Biochemist: The target is a gammaproteobacterial protein with an RsuA/RluA-like pseudouridine synthase domain. Where does our 70-residue minibinder sit?

Target: MPPAGKHYVALLQGVLAGGARTVDAPLLRRETGERRVVVDAAGKPAQTHFTPRRRFRDATLTDVRLGTGRTHQVRVHAAYLGHPLAGDERYGDPKATGAWKQRGLTRLFLHAARLSFPHPATGQTVDVESPLPKDLARVLESLDA

Starting binder: SDAALDRLAEEFIKKPPKGPGPLLYILVKRLDAKVRKAKSPKDKAAARKNRRLTIRGFGRVALANDGPNI

Predicted starting complex, target first:
Amino acid sequence: MPPAGKHYVALLQGVLAGGARTVDAPLLRRETGERRVVVDAAGKPAQTHFTPRRRFRDATLTDVRLGTGRTHQVRVHAAYLGHPLAGDERYGDPKATGAWKQRGLTRLFLHAARLSFPHPATGQTVDVESPLPKDLARVLESLDA
Amino acid sequence: SDAALDRLAEEFIKKPPKGPGPLLYILVKRLDAKVRKAKSPKDKAAARKNRRLTIRGFGRVALANDGPNI
Repeated sequence: MPPAGKHYVALLQGVLAGGARTVDAPLLRRETGERRVVVDAAGKPAQTHFTPRRRFRDATLTDVRLGTGRTHQVRVHAAYLGHPLAGDERYGDPKATGAWKQRGLTRLFLHAARLSFPHPATGQTVDVESPLPKDLARVLESLDA
Repeated sequence: SDAALDRLAEEFIKKPPKGPGPLLYILVKRLDAKVRKAKSPKDKAAARKNRRLTIRGFGRVALANDGPNI
């Protein structure tokens, strides 16, 4: 039976060196009102797979697969790696916000690109893909220049 | 529940949310085309059943855990 899967495309700040990385770190939502999520041993299990697709000078287009689906999981795990998502105003680098906005990035660079799952009756894999939205694609084009 | 998933899927079709909404929209368009292309009433009924089941399968995976807030 083929495994179900949720695939995202993200732009990580900085160069994610090497091959695929798995972040297996528990996530805890703090009770203090802002709903900030942190890596903490007392948190719920969380697992995110990062695979670099294309490296730019100061960013890495990355394929992201989820082992779990916790609140803010990709955002917090990316920051935990030292490579926060481009456009992330909560967990990202505040010094980078202006530069990303100048490149046309006005939202978090995180896109639900593909989902695959077994058909409930036949067991055959159903696979659907969504292309990168044009606003995000234009940001990537700016990195090529 | 299955009935809740069906209702949610109909809402996604009408006004897809951020996150997996574009994927669901694309999947539904593909499934709708299969219903339109089916020639006989029996084949149309089978295509509609397949559409319903496929959307349920999508929902179970896409909305697992915290779904769109990852």

Structural biologist: Its second and third helices cover target strands bearing Leu115, Phe117 and Val128, while its tail follows the target's Gly69 to His72 loop. Each change is judged by prediction, so structures and outcomes alike are computed, not measured.

Biochemist: Each candidate makes replacements in the incumbent, the best binder so far; the contact partners I name are the target's. Take isoleucine 26 to valine and arginine 30 to phenylalanine. Ile26 rests against Val128 and Ser130, and Arg30 hydrogen-bonds to Asp127's backbone. Would you anticipate weaker binding?

Structural biologist: Yes, far weaker, with no reliable placement predicted. Valine is shorter and phenylalanine cannot donate that hydrogen bond, so either could be responsible.

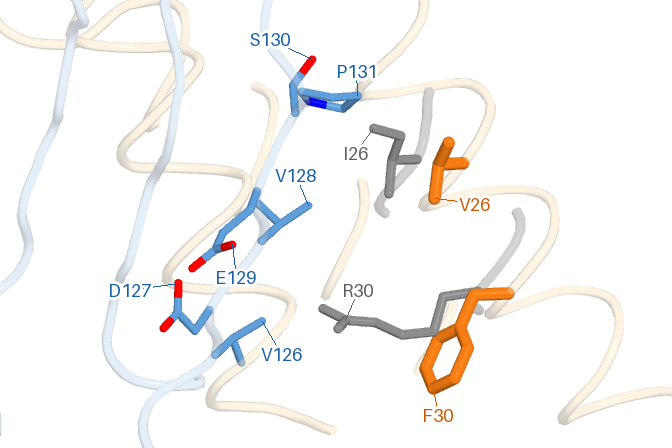
Isoleucine 26 to valine and arginine 30 to phenylalanine, overlaid on the earlier pose, with old side chains gray, new ones orange and target Val126 to Pro131 blue. Each close-up shows one of several predicted models, with close polar atoms joined by dashes; the text follows the consensus of the predictions, so the two can differ.

Biochemist: Proline 22 grazes Ser130, and leucine 53 lies against His119. Does changing both to isoleucine weaken the interaction?

Structural biologist: No, it is predicted to tighten, and this becomes the incumbent. Ile22 settles against Ser130, Ile53 shifts to Pro120, and binder Ala62 gains a backbone hydrogen bond to target Lys6. Closer packing may outweigh two hydrogen bonds lost from the tail.

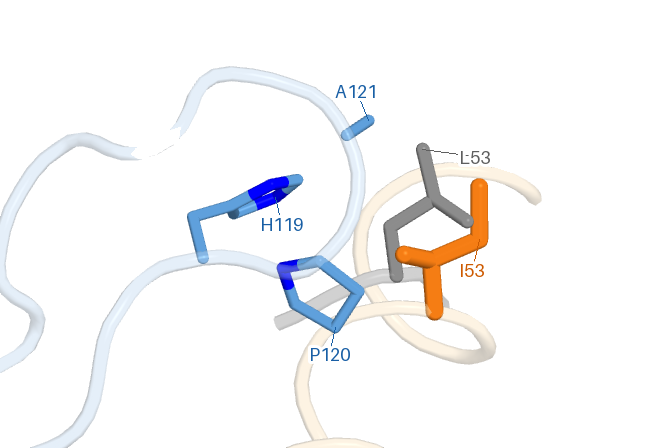
Leucine 53 to isoleucine, beside target His119, Pro120 and Ala121.

Biochemist: Proline 20 hardly reaches Ala112; threonine 54 touches Phe117 and Val126 and hydrogen-bonds to His119. Is the binder improved by proline 20 to phenylalanine with threonine 54 to histidine?

Structural biologist: It appears not; predicted binding worsens greatly. Phe20 reaches Lys6, Tyr8 and Leu115, while His54 touches His119 and Val126 without the hydrogen bond, and binder Ile22 leaves Ser130. This mixed exchange doesn't readily explain so large a drop.

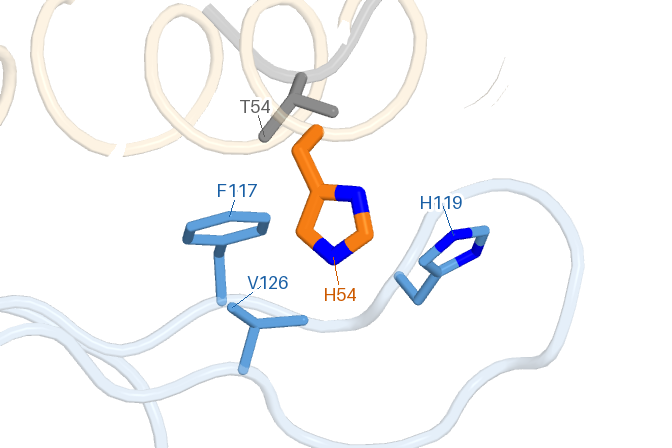
Threonine 54 to histidine, beside target Phe117, His119 and Val126.

Biochemist: Now isoleucine 22 to valine, isoleucine 53 to threonine, phenylalanine 58 to tryptophan and aspartate 66 to glutamate. The isoleucines touch Ser130 and Pro120 respectively, Phe58 covers Leu115 and Phe117, and Asp66 forms salt bridges with target Lys44 and Arg70. Keep, cut or indifferent?

Structural biologist: Cut; modelled binding falls sharply. Trp58 keeps its partners and Thr53 touches His119 and Pro120, but Val22 only brushes Ser130 and Glu66 loses both salt bridges. The longer acid may misplace its charge.

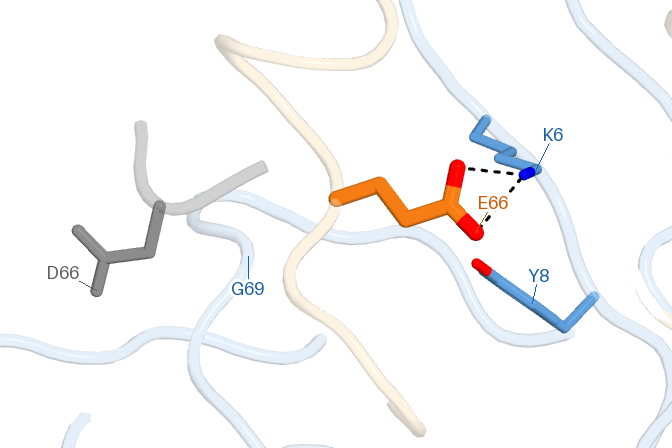
Aspartate 66 to glutamate, with the old binder overlaid on the new pose, near target Lys6, Tyr8 and Gly69.

Biochemist: Consider isoleucine 22 to aspartate, leucine 23 to methionine, aspartate 66 to glutamate and isoleucine 70 to valine. Ile22 and Asp66 sit as before, Leu23 nestles between Ala112 to Arg114 and Val128 to Ser130, and Ile70 touches Leu110 and His72. Summarise the consequence.

Structural biologist: Reduced predicted binding. Met23 stays in place, and Val70 bonds to the backbone from Gln73 to Arg75. But Asp22 scarcely meets Ser130 and Glu66 switches to Lys6, so the loss of established contacts probably dominates.

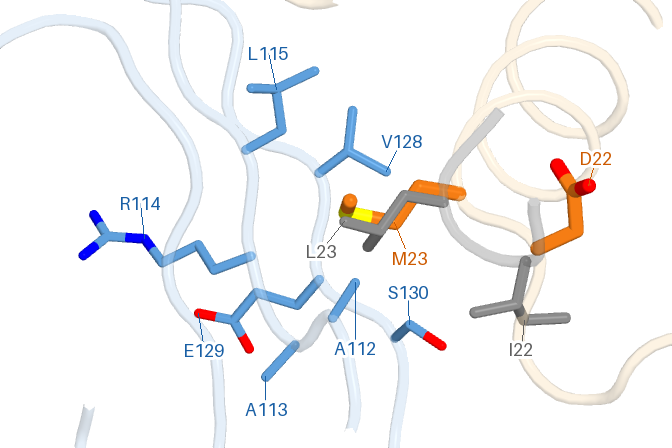
Leucine 23 to methionine and isoleucine 22 to aspartate, near target Ala112 to Leu115 and Val128 to Ser130.

Biochemist: Leu23 and Phe58 lie on the strands, and Gly57 skims Phe117 and Pro120. Do leucine 23 to methionine, glycine 57 to methionine and phenylalanine 58 to arginine compromise binding?

Structural biologist: Yes, severely in the prediction, which finds no dependable arrangement. Arginine would put a charge against hydrophobic Leu115 and Phe117, and Met57 could crowd the interface.

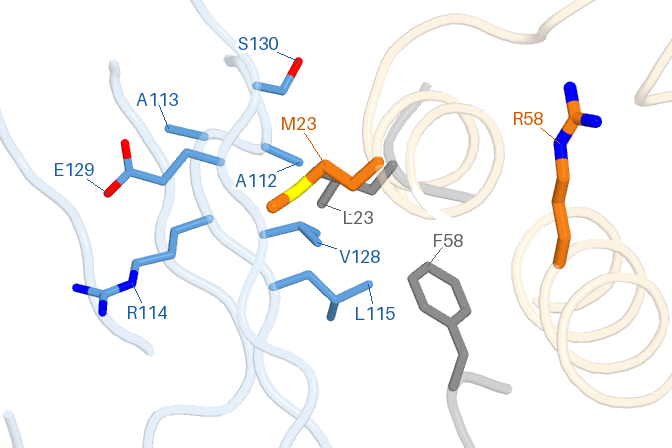
Leucine 23 to methionine and phenylalanine 58 to arginine, with target Ala112 to Leu115 and Val128 to Ser130.

Biochemist: Take isoleucine 22 to proline, valine 35 to isoleucine, isoleucine 53 to leucine and valine 61 to phenylalanine. Ile22 and Ile53 touch Ser130 and Pro120, Val35 has no steady partner, and Val61 meets Ala4, Leu115 and Phe117. Would you expect this candidate to bind less well?

Structural biologist: Yes, weaker binding is expected. Pro22 and Leu53 resume their starting contacts, and Ile35 stays unengaged. Phe61 keeps Phe117 but trades Ala4 and Leu115 for Pro118, suggesting the ring is too large there.

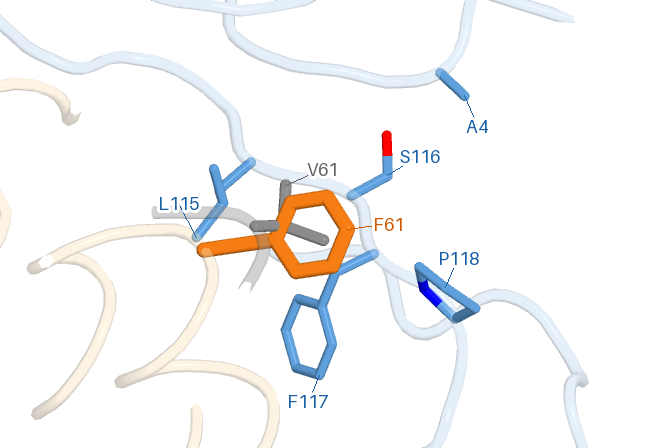
Valine 61 to phenylalanine, near target Ala4 and Leu115 to Pro118.

Biochemist: Leu23 spans two strands, and binder Asn69 touches target Gly69. Do leucine 23 to tryptophan and asparagine 69 to serine weaken the interaction?

Structural biologist: Yes, greatly, according to the model. Trp23 reaches Lys6 and Tyr8 but abandons Ala113, Glu129 and Ser130, and Ser69 only skims the loop. Tryptophan may be too bulky for leucine's niche.

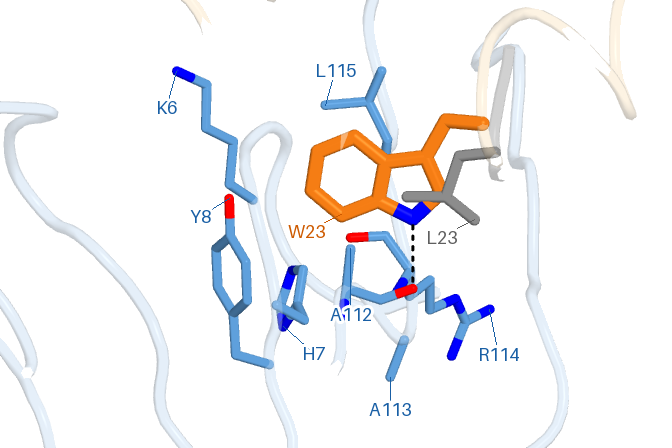
Leucine 23 to tryptophan, beside target Lys6 to Tyr8 and Ala112 to Leu115.

Biochemist: With Leu23 in that niche and Asp66 holding its salt bridges, is the binder improved by leucine 23 to proline and aspartate 66 to glutamate?

Structural biologist: It appears not; predicted binding is far worse, with no trustworthy pose. Proline could distort the helix and remove packing, while glutamate may again disturb the tail.

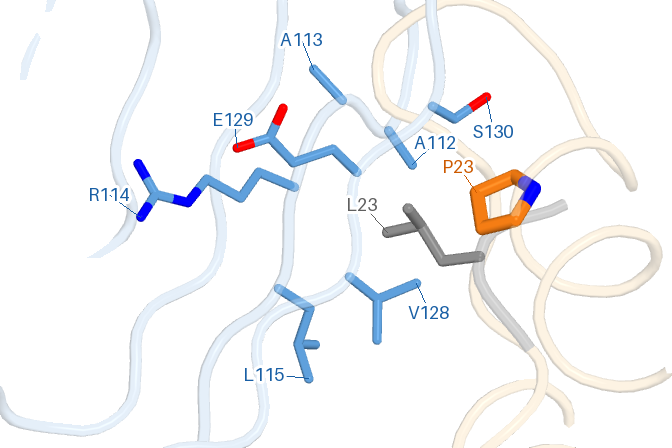
Leucine 23 to proline, overlaid on the earlier pose, near target Ala112 to Leu115 and Val128 to Ser130.

Biochemist: Give me a call on leucine 27 to alanine, alanine 62 to valine and aspartate 66 to glutamate. Leu27 contacts Phe117 and Val128, Ala62's backbone bonds to Lys6, and Asp66 pairs with Lys44 and Arg70.

Structural biologist: Cut; computed binding drops steeply and the placement is uncertain. Alanine probably leaves a hydrophobic gap, though the other replacements may share the blame.

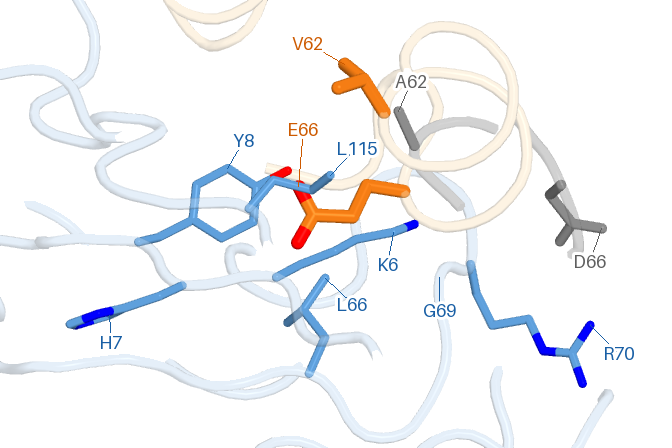
Aspartate 66 to glutamate and alanine 62 to valine, overlaid on the earlier pose, near target Lys6, Tyr8, Gly69 and Arg70.

Biochemist: Asn50 hydrogen-bonds to His119, Arg60 has no steady partner, and Gly67 brushes target Gly69. What follows from asparagine 50 to glutamine, arginine 60 to lysine and glycine 67 to lysine?

Structural biologist: Greatly reduced predicted binding, without a credible pose. Glutamine may overshoot His119, or the tail may need glycine's flexibility.

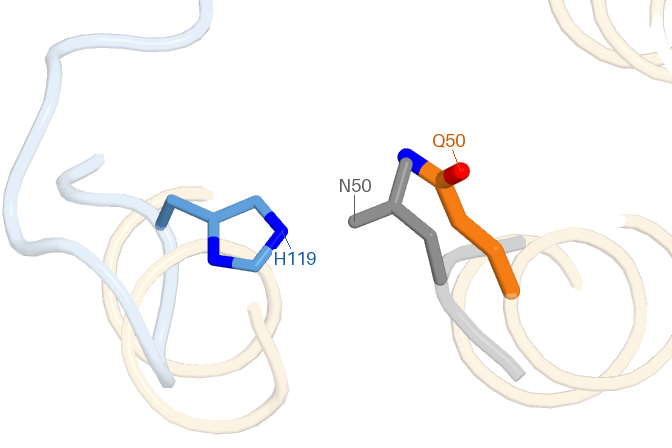
Asparagine 50 to glutamine, overlaid on the earlier pose, beside target His119.

Biochemist: Arg60 is unengaged, while Ile70 touches Leu110 and bonds to His72's backbone. Do arginine 60 to isoleucine and isoleucine 70 to tyrosine compromise binding?

Structural biologist: No, the prediction roughly matches the incumbent, which stays. Ile60 remains unengaged. Tyr70 touches Tyr8 and hydrogen-bonds to Arg75, Leu110 and Ala112, but lost bonds from binder Ala62 and Asn65 may offset that.

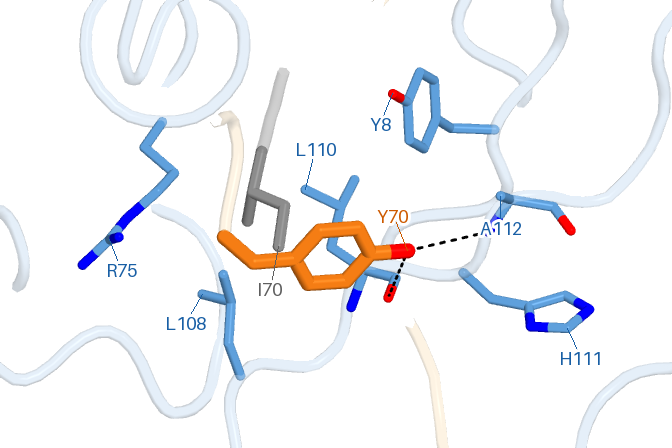
Isoleucine 70 to tyrosine, near target Tyr8, Arg75, Leu110 and Ala112.

Biochemist: Consider leucine 23 to alanine, arginine 30 to methionine and asparagine 50 to serine. Leu23 fills its niche, and the others bond to Asp127 and His119. Would you anticipate weaker binding?

Structural biologist: Yes, much weaker, and no convincing complex is predicted. Alanine offers less packing, methionine cannot replace arginine's hydrogen bond, and serine may fall short of His119.

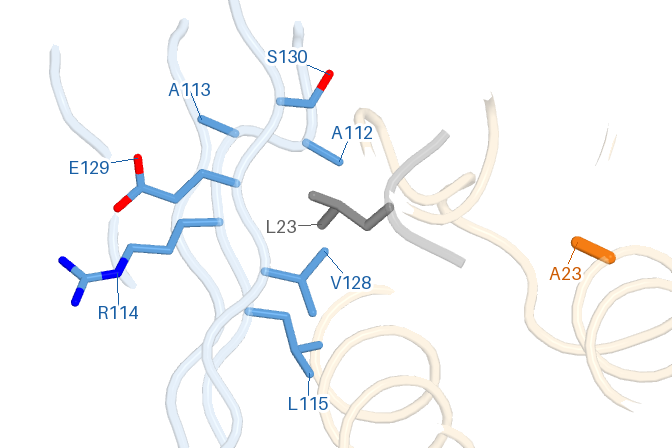
Leucine 23 to alanine, overlaid on the earlier pose, near target Ala112 to Leu115 and Val128 to Ser130.

Biochemist: Leu23 and Ile26 share Val128 and Ser130, beside Arg30's bond to Asp127. Do leucine 23 to glutamate, isoleucine 26 to leucine and arginine 30 to lysine weaken the interaction?

Structural biologist: Yes, drastically in the model, leaving the pose unresolved. Burying glutamate's charge is a likely cost, so the two conservative replacements cannot be judged.

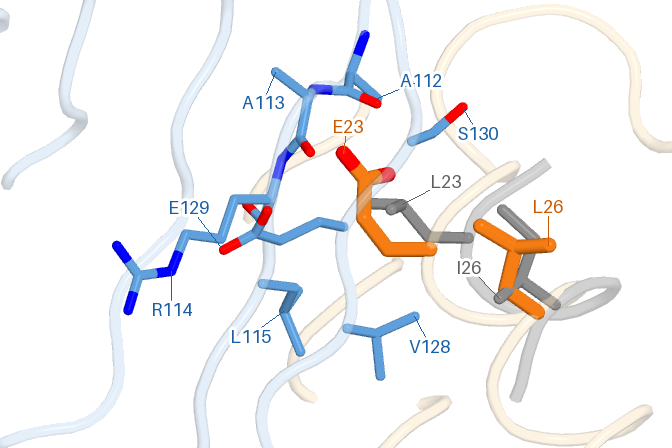
Leucine 23 to glutamate and isoleucine 26 to leucine, overlaid on the earlier pose, near target Ala112 to Leu115 and Val128 to Ser130.

Biochemist: Is the binder improved by isoleucine 22 to valine, isoleucine 53 to threonine, phenylalanine 58 to valine and isoleucine 70 to valine? The old residues touch Ser130, Pro120, the Leu115 and Phe117 pair, and Leu110, respectively.

Structural biologist: It appears not; predicted binding is far poorer. Val22 hardly reaches Ser130, Thr53 meets His119 and Pro120, and Val70 bonds along Gln73 to Arg75. Val58 retains both partners but probably covers them less fully than a ring.

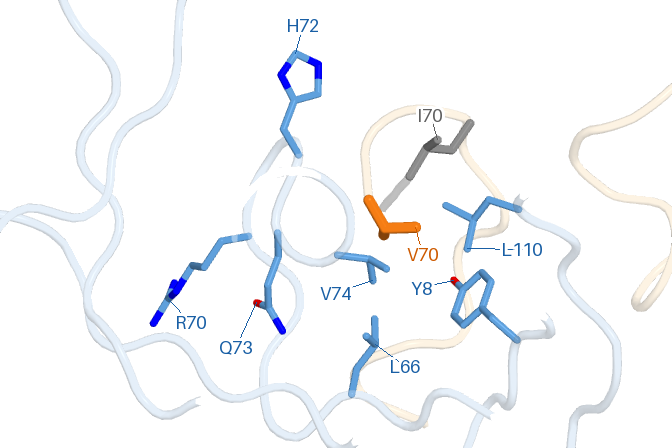
Isoleucine 70 to valine, near target Tyr8, Leu66, Gln73 and Val74.

Biochemist: Now isoleucine 26 to arginine, leucine 27 to phenylalanine, arginine 30 to tyrosine and valine 61 to tryptophan. Ile26 and Leu27 flank Val128, Arg30 bonds to Asp127, and Val61 touches Leu115 and Phe117. Your call?

Structural biologist: Cut; expected binding plunges, and no pose is secure. Three rings and a charge may overcrowd this closely packed surface.

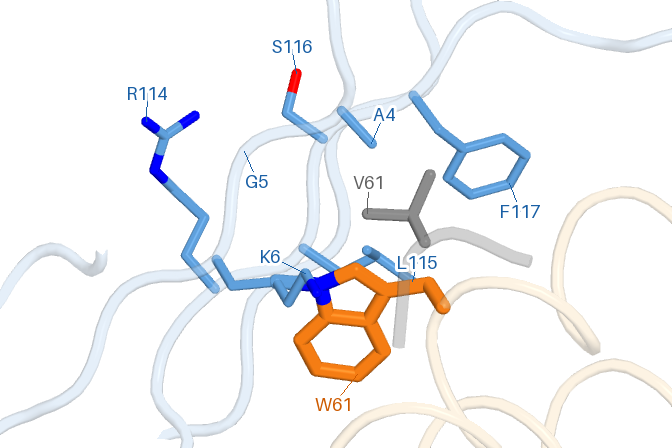
Valine 61 to tryptophan, near target Ala4 to Lys6 and Arg114 to Phe117.

Biochemist: Val61 also reaches Ala4 and Lys6, and binder Asn69 touches target Gly69. Summarise valine 61 to threonine with asparagine 69 to histidine.

Structural biologist: Essentially unaltered predicted binding, so the incumbent stays. Thr61 keeps Leu115 and Phe117, probably because it shares valine's shape, and His69 makes a backbone hydrogen bond with target His72.

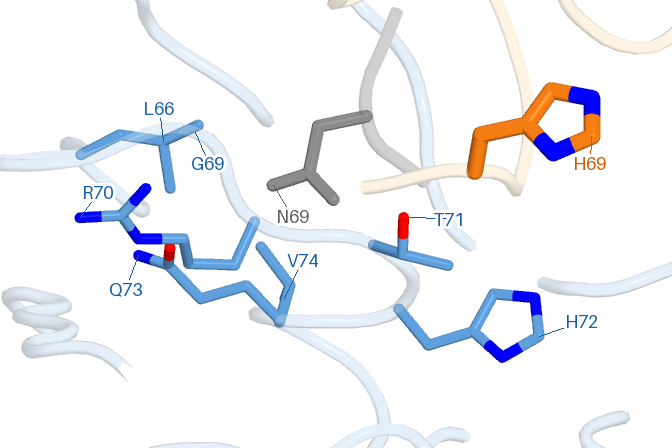
Asparagine 69 to histidine, beside target Gly69 to Val74.

Biochemist: Take asparagine 50 to aspartate, isoleucine 53 to leucine, threonine 54 to histidine and asparagine 65 to glycine. Asn50 and Thr54 bond to His119, Ile53 touches Pro120, and Asn65 bonds to target Gly69. Does this compromise binding?

Structural biologist: No, it's a predicted improvement and the new incumbent. Asp50 keeps the His119 bond, Leu53 touches His119 and Pro120, and His54 contacts Phe117, His119 and Val126. Gly65 nearly lets go, but may free the tail, which gains bonds to target Thr71 and Val74. His54 missed Phe117 in its earlier appearance, so its neighbours probably matter.

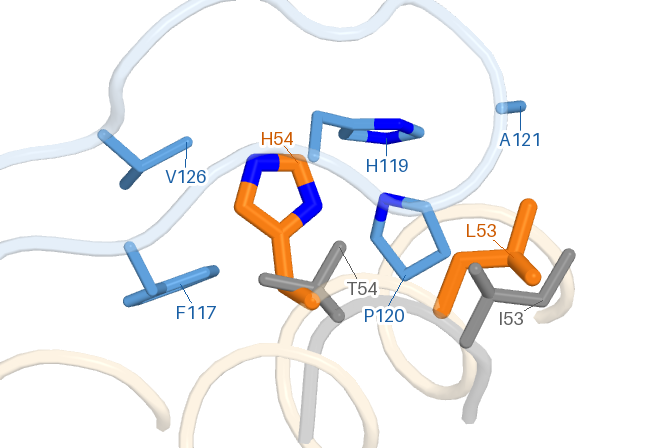
Threonine 54 to histidine and isoleucine 53 to leucine, near target Phe117, His119, Pro120 and Val126.

Biochemist: Lys14 and Pro20 have no steady partners here, and Ile22 touches Ser130. Would you expect lysine 14 to arginine, proline 20 to phenylalanine and isoleucine 22 to proline to bind less well?

Structural biologist: No, better binding is predicted, and all three are kept. Arg14 stays unengaged and Pro22 merely grazes Ser130, but Phe20 lies against Lys6, Ala112 and Leu115. The tail trades some hydrogen bonds, and binder Asp66 regains its salt bridge with Lys44. The added aromatic packing plausibly helps, although Phe20 previously appeared in a losing candidate.

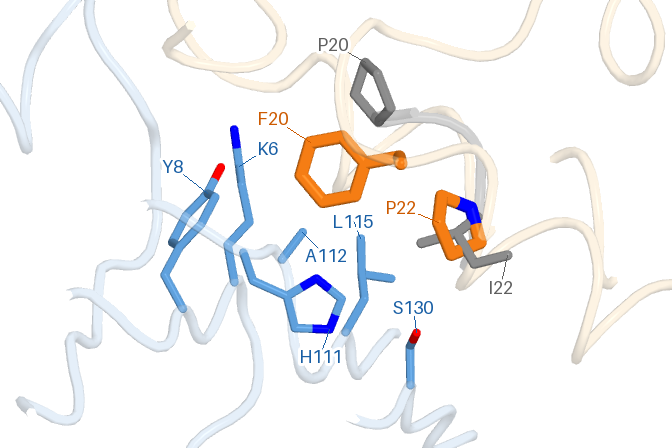
Proline 20 to phenylalanine and isoleucine 22 to proline, near target Lys6, Ala112, Leu115 and Ser130.

Biochemist: Which design is best overall?

Structural biologist: That last candidate, with a confidently modelled interface and far better predicted binding than the start. It carries Arg14, Phe20, Asp50, His54 and Gly65, while positions 22 and 53 are back to their original residues.

Final binder: SDAALDRLAEEFIRKPPKGFGPLLYILVKRLDAKVRKAKSPKDKAAARKDRRLHIRGFGRVALAGDGPNI

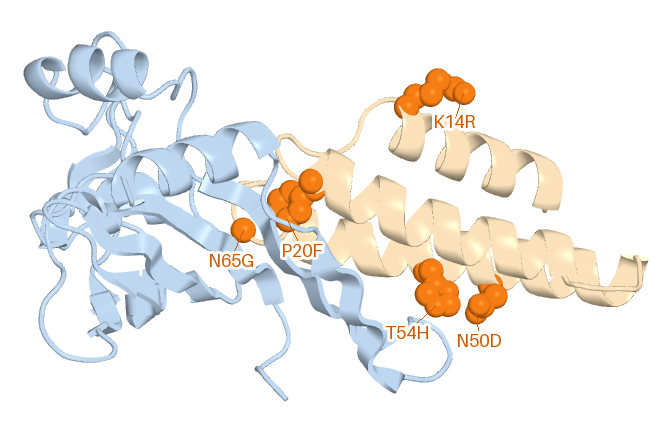
The final complex, target pale blue and binder pale orange, with side chains that differ from the start as orange spheres.

Biochemist: What does this target want from a binder?

Structural biologist: The predictions favor a close hydrophobic fit over its strands, from binder Leu23, Ile26, Leu27, Phe58 and a small branched residue at 61, extended by Phe20. They favor Arg30 reaching target Asp127's backbone, a short hydrogen-bonding side chain at 50 with Leu53 and His54 around target His119, and Asp66 facing target Lys44 and Arg70. Binder positions 60 and 70 seem more forgiving.

Because replacements always come in groups, no single one is proven responsible. Still, the predictions disfavor replacing Leu23, Arg30 or Phe58, placing large rings at 61, lengthening Asp66 to glutamate, or putting charges into the hydrophobic patch.